Q: What is the starting design, and how does it sit? The target is the catalytic subunit of molybdopterin synthase from Pseudomonadota, and the binder is a nanobody.

Target: MIRVQQGKFDVGAEMAEICEGDFAVGGIASFVGVVRDTGSGPDGFMTLEHYPGMTERKLADIEQQARARWDLANVLIVHRYGKLAVGEQIVLVITASAHRDAH

Starting nanobody: QVQLVESGGGLVQAGGSLRLSCAASGRTSSIDIVGWFRQAPGKERDIVAAIDTDSGSTYYADSVKGRFTISRDNAKNTVYLQMNSLKPEDTAVYYCNALSLLGLDDPDLQSWGQGTQVTVSS

The two are predicted to dock like this:
């Protein structure tokens, strides 16, 4: 699933939702990107551009490349745009493995 | 990091043509989308055209469709905006933007050029 949005996301809620009712999931990995301080201090911000349609298609291609390389049960990509303060979360990627060896 | 340098702006008569160049340097392999924006005096910066650096898929604002063409020379890491049938309303500073999605290879996510002035006289 791919979401491109201006609003914030909740990592814990999204991780709980992606695994709900899926008993085949044996592993979860996540990546969270955040706005860096590039010299403006903690009160700084960036305005991240959105290319409607293109951004979503490019993220879909990235997901398909990951699925071609790994056996993934679920994938969530959330990518924000617009005005973002230093320290805000920009990107969430969650991958869930479709199968793992039991031990 | 990615650095962008625009060139090709200038003064042109209505109906004329210009070609803008956006030359990228640095971590150019991380660039996913390149876009051209423009800002007229007293107005907000608006998208003009964009290109996906891998697929070559393009986007154009309605106001420039059929008149402007965005293209990329992969060997030169340069994106072009061919502007034909120019109108006085195309007068603006034109900016290049490079977007690196997800930030996996480059945490800065986007870069802007300094801009190049295009002036179309009637």
């Amino acid at each position: 699933m791919i979401r491109v949005q201006q609003g914030k996301f909740d990592v814990g809620a999204e991780m709980a939702e992606i695994c709900e009712g899926d008993f085949a999931v044996g592993g979860i990995a996540s990546f969270v990107g955040v706005v860096r301080d590039t010299g403006s201090g903690p009160d700084g911000f960036m305005t991240l551009e959105h290319y409607p349609g293109m951004t979503e298609r490019k993220l879909a291609d990235i997901e398909q490349q990951a699925r071609a390389r790994w056996d993934l049960a679920n994938v969530l990509i959330v990518h924000r745009y617009g005005k973002l303060a230093v320290g805000e979360q920009i990107v969430l990627v969650i991958t869930a493995s479709a199968h793992r060896d039991a031990h | 990091q990615v650095q962008l340098v625009e060139s090709g702006g200038g003064l042109v008569q209505a109906g004329g043509s210009l070609r803008l160049s956006c030359a990228a340097s640095g971590r150019t392999s991380s660039i996913d989308i390149v876009g051209w924006f423009r800002q007229a005096p007293g107005k907000e910066r608006d998208i003009v055209a964009a290109i996906d650096t891998d697929s070559g898929s393009t986007y154009y604002a309605d106001s420039v469709k059929g008149r402007f063409t965005i293209s990329r020379d992969n060997a030169k890491n340069t994106v072009y905006l061919q502007m034909n049938s120019l109108k006085p309303e195309d007068t603006a500073v034109y900016y290049c933007n490079a977007l690196s999605l997800l930030g996996l290879d480059d945490p800065d996510l986007q870069s802007w050029g300094q801009g190049t002035q295009v002036t179309v006289s009637s």

A: All structures and binding effects here are computed, not measured, and may be mistaken. Numbering is sequential along each chain, not an antibody scheme. The binder surrounds target Tyr51 with Ile33, Gly35, Phe37, Ile47, Ala50, Asn97 and Leu99, while its Asp32, Asp52 and Asp54 form salt bridges with target Lys58. Leucines in CDR3 cover a hydrophobic target surface that includes Phe31, Leu48, Leu59, Ile62 and Ile90. This design is our first baseline.

Q: Should I prioritize the mutant with I33Y, T53W and D54Y?

A: No, predicted binding falls sharply. In the baseline, CDR1's Ile33 rests against target Tyr51 and Met54, while in CDR2, Thr53 grazes target Lys58 and Asp54 pairs with it. Three aromatics may crowd this area, but no reliable pose emerges to show it.

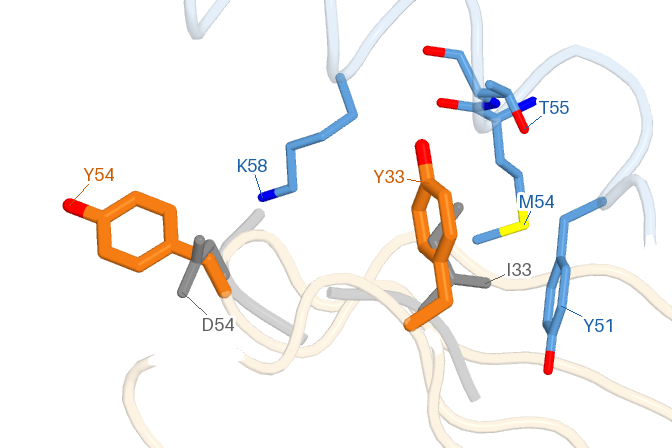
I33Y and D54Y near target Tyr51, Met54 and Lys58, with old side chains gray, new ones orange and target residues blue. Throughout, dashed lines are the polar contacts of just the one model drawn; the description keeps to bonds found in a majority of the models.

Q: Does I33T gain or lose affinity?

A: It loses predicted affinity. The smaller, more polar threonine still reaches target Tyr51 but no longer Met54, suggesting that covering both matters.

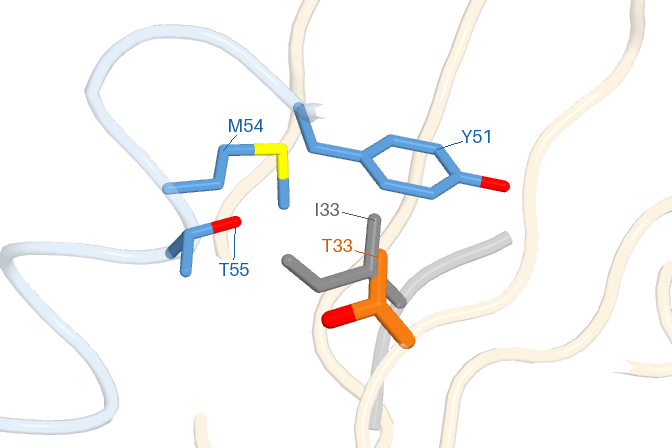
I33T beside target Tyr51, Met54 and Thr55.

Q: How do D54W and N97G change binding?

A: They erode it in the prediction. The substitutions remove the charge that pairs with target Lys58 and the CDR3 amide that hydrogen-bonds to target Tyr51. Either loss could matter, and the mutant's pose is uncertain.

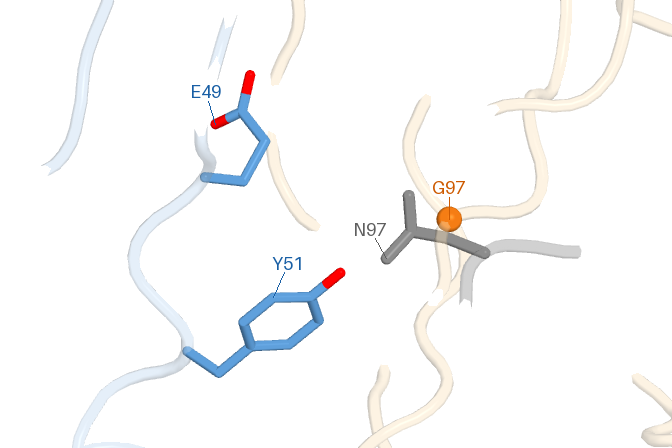
N97G near target Glu49 and Tyr51.

Q: Is P107S worth prioritizing?

A: Not particularly; predicted binding is about the same. Serine gives up this CDR3 proline's packing against target Arg36, and binder Leu102 loses its backbone hydrogen bond to target His79. Both contacts seem dispensable.

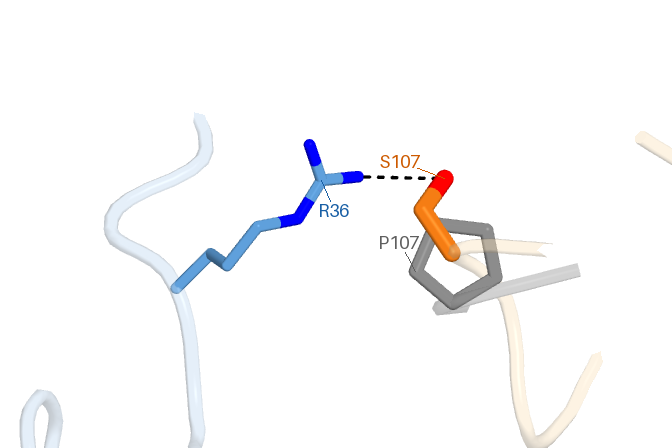
P107S beside target Arg36.

Q: Does combining V34M, L102D and Q110D gain or lose affinity?

A: It is predicted to lose affinity. In CDR3, Leu102 lies against target Leu59 and Ile62, whereas Asp102 finds no lasting partner, plausibly because a charge suits that greasy patch poorly. Binder Asp110 keeps glutamine's hydrogen bond to the target backbone at Glu49 but not at Thr47. CDR1's residue 34 only brushes target Tyr51 either way. The pose also shifts, so blame is hard to assign.

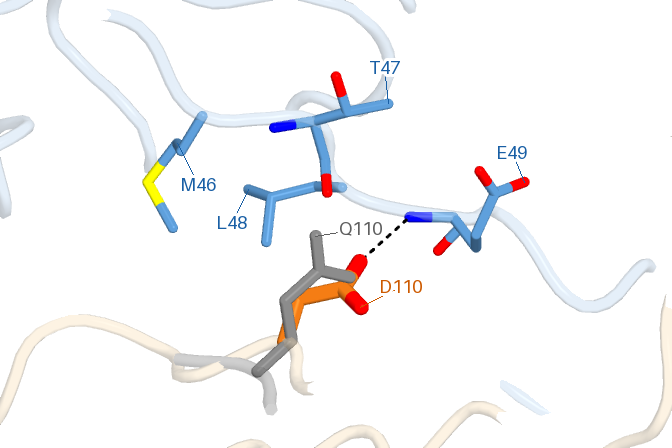
Q110D along target Met46, Thr47, Leu48 and Glu49.

Q: What do G35L, L101Y and L109A do to binding?

A: They erode predicted binding severely. Baseline Gly35, in CDR1, hydrogen-bonds through its backbone to target Tyr51. In CDR3, Leu101 nestles among target Thr55, Lys58, Leu59 and His79, and Leu109 meets target Leu48 and Ile90. Crowding at the first two sites and lost packing at the third are plausible, though there is no dependable pose to check.

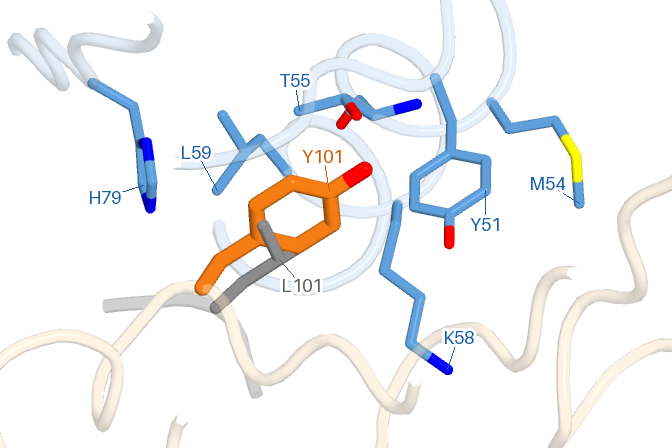
L101Y laid onto the baseline pose, among target Tyr51, Thr55, Lys58, Leu59 and His79.

Q: Should I prioritize D32Y?

A: No, expected binding falls. This CDR1 aspartate both packs and pairs with target Lys58. Tyrosine is neutral and much larger, but without a trustworthy pose, the effects of charge and size cannot be separated.

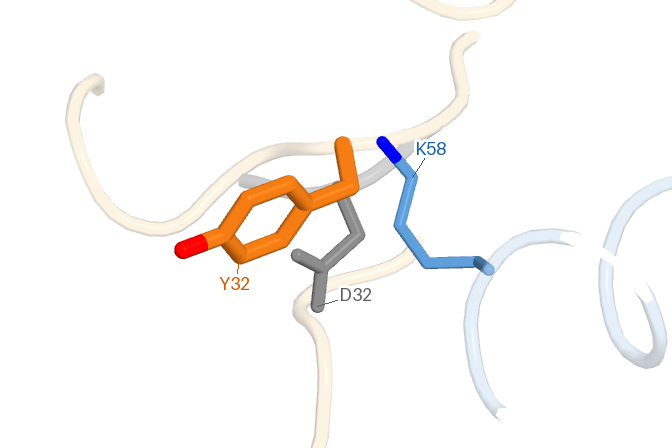
D32Y beside target Lys58.

Q: Do D52E and T53I gain or lose affinity?

A: Neither; modelled affinity is roughly conserved. In CDR2, Glu52 keeps the salt bridge to target Lys58 and avoids aspartate's closeness to the like-charged target Asp61, with no evident benefit. Binder Ile53 makes no stable contact.

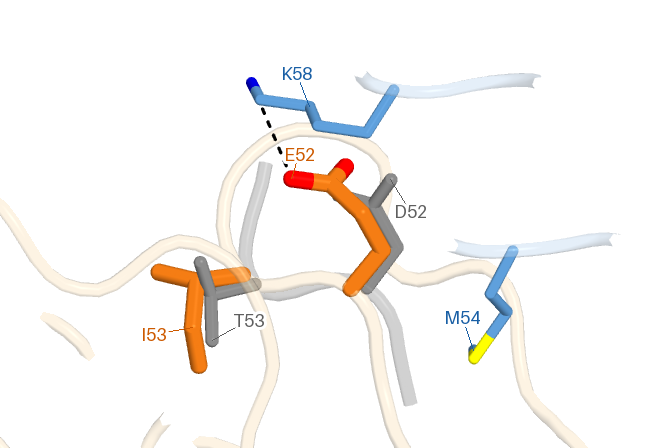
D52E and T53I near target Met54 and Lys58.

Q: How does binding respond to V34M, L102D and L109S?

A: It is predicted to weaken. Binder Met34 remains marginal, and neither Asp102 nor Ser109 holds the hydrophobic surface their leucines cover. The pose moves, and binder Leu104 leaves target Phe31. This again suggests that CDR3 needs nonpolar side chains here.

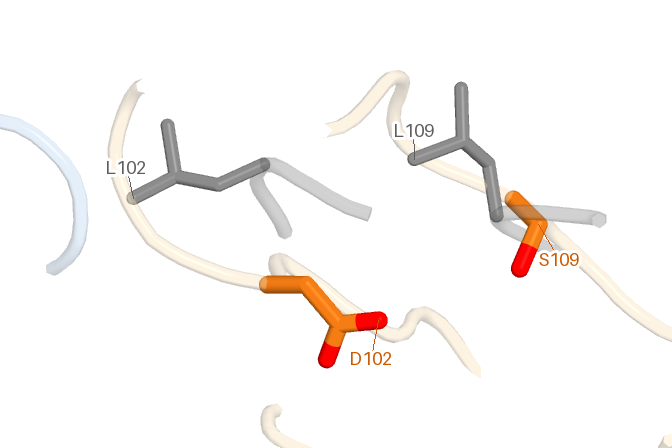
L102D and L109S, with the old binder laid onto the new pose.

Q: Does L99A deserve priority?

A: There is no particular reason; computed binding hardly changes. Trimming this CDR3 leucine loses its packing on target Leu48 and most of its contact with Tyr51. Binder Gln110 newly leans on target Glu49, but other contacts disappear, so the tolerance is not well explained.

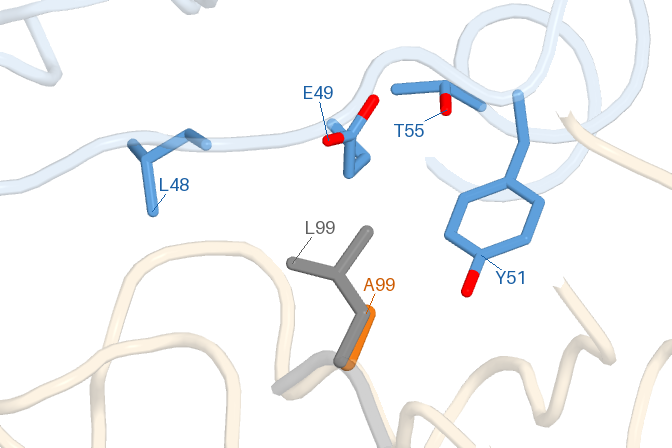
L99A near target Leu48, Glu49 and Tyr51.

Q: Does L109V gain or lose affinity?

A: Neither; predicted affinity stays about level. Valine retains target Leu48 but falls short of Ile90, so a smaller hydrophobic residue appears adequate.

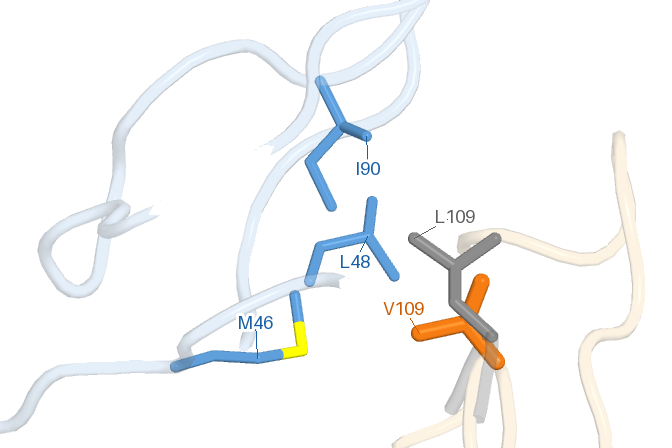
L109V beside target Met46, Leu48 and Ile90.

Q: Briefly, how does T53V change binding?

A: It leaves predicted binding much as it is. Threonine only skims target Lys58 and valine has no persistent contact, so there is probably little to lose.

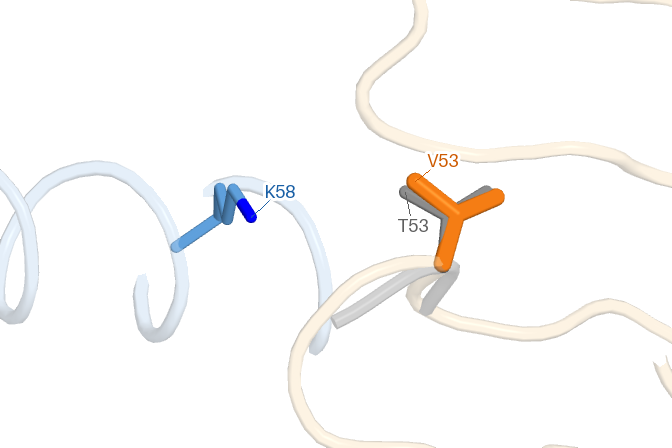
T53V near target Lys58.

Q: Should I prioritize L109F?

A: Yes, predicted binding rises, and this mutant becomes the baseline. Where leucine touches target Leu48 and Ile90, phenylalanine reaches target Gly33, Ile90 and Val91. Glycine has no side chain, which probably leaves room for a flat ring against these strands.

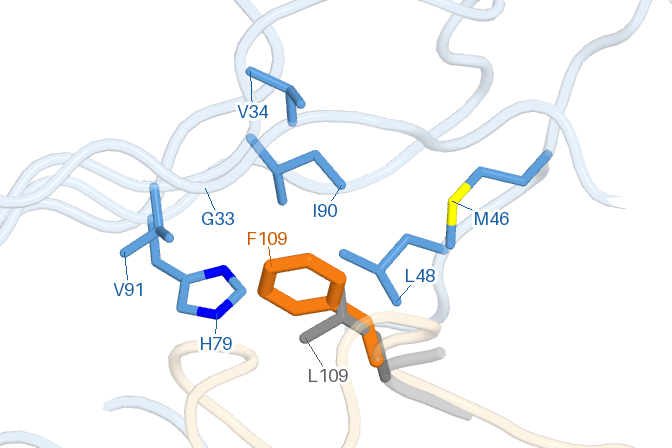
L109F among target Gly33, Leu48, Ile90 and Val91.

Q: Does adding I33W, D54W and L102F gain or lose affinity?

A: It loses predicted affinity, so the baseline stays. Binder Phe102 touches target Phe31, Leu59, Ile62, Val91 and Val93, where this baseline's leucine meets only Ile62. Binder Trp33 adds packing on target Lys58, but Trp54 forfeits its salt bridge there. That loss, or the bulk of two tryptophans, may outweigh the extra packing.

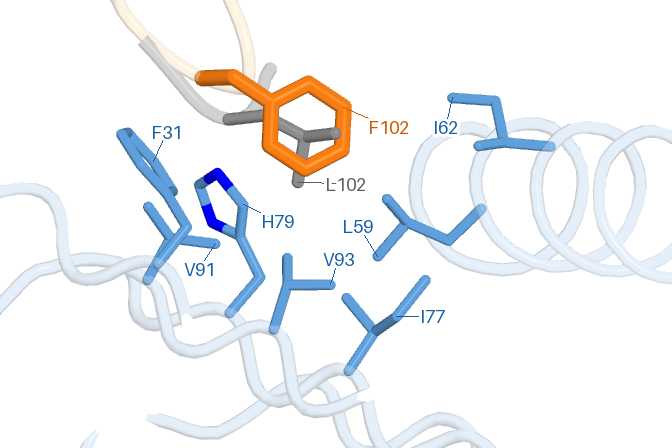
L102F among target Phe31, Leu59, Ile62, Val91 and Val93.

Q: How do I33F and L102F change binding?

A: They boost predicted binding, and both join the baseline. Binder Phe102 covers the same hydrophobic cluster, while Phe33 keeps target Tyr51 and Met54 and adds Thr55 and Lys58. Binder Asp32 loses its salt bridge, so that bond seems not to be essential. Neither substitution can be credited alone, but the previous mutant's setback evidently involves one or both tryptophans.

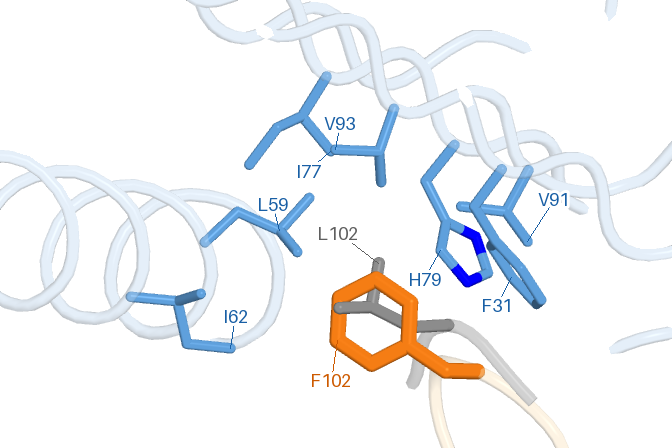
L102F with target Phe31, Leu59, Ile62, His79, Val91 and Val93.

Q: Would you prioritize F33E, V34M and A50G together?

A: Yes, expected binding rises, and all three carry forward. Binder Glu33 stops packing on target Lys58 but still lies along Tyr51, Met54 and Thr55, and now hydrogen-bonds to Thr55's side chain and backbone. In CDR2, Gly50 relinquishes most of alanine's contact with target Tyr51 and Met54, while Ser57 and Thr58 gain hydrogen bonds to target Arg57. Binder Met34 stays peripheral, and Asp54 loses its salt bridge. The new hydrogen bonds may explain the gain, though no substitution is isolated.

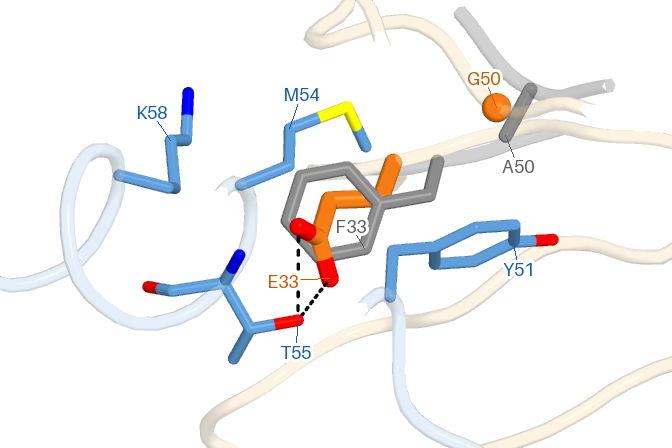
F33E and A50G near target Tyr51, Met54, Thr55 and Lys58.

Q: Which design is best overall?

A: That last mutant, carrying I33E, V34M, A50G, L102F and L109F relative to the start. Its predicted binding is far better than the starting design's, and its interface is modelled with confidence.

Final nanobody: QVQLVESGGGLVQAGGSLRLSCAASGRTSSIDEMGWFRQAPGKERDIVAGIDTDSGSTYYADSVKGRFTISRDNAKNTVYLQMNSLKPEDTAVYYCNALSLFGLDDPDFQSWGQGTQVTVSS

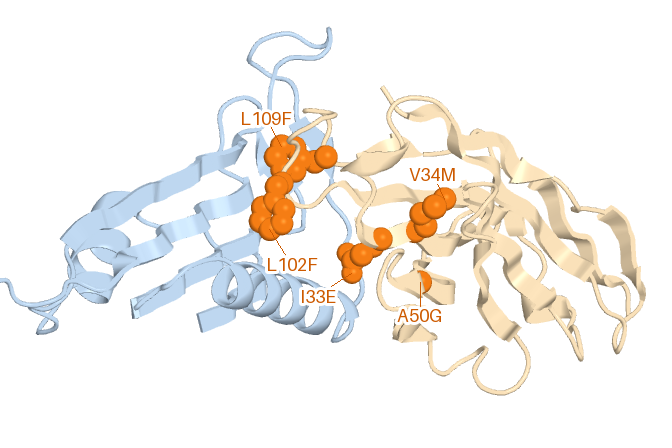
The final complex, with the target pale blue, the binder pale orange and side chains that differ from the start as orange spheres.

Q: What does this target want from a binder?

A: The predictions favor a hydrophobic CDR3, with Phe109 against target Gly33, Ile90 and Val91, the clearest single gain, and Leu101 and Phe102 around target Leu59. They favor keeping target Tyr51 enclosed, with hydrogen bonds from binder Gly35 and Asn97. Binder position 33 appears to need enough length to span target Tyr51 and Met54, and glutamate also bonds to target Thr55. The best design retains its acidic residues at 32, 52 and 54, although only Asp52 still bridges to target Lys58.

Binder positions 53, 99 and 107 tolerate the modest substitutions tried. The predictions disfavor tyrosine at 32 and threonine at 33 and, on evidence from combined substitutions only, aromatics at 54 and small polar or charged residues at 102 and 109.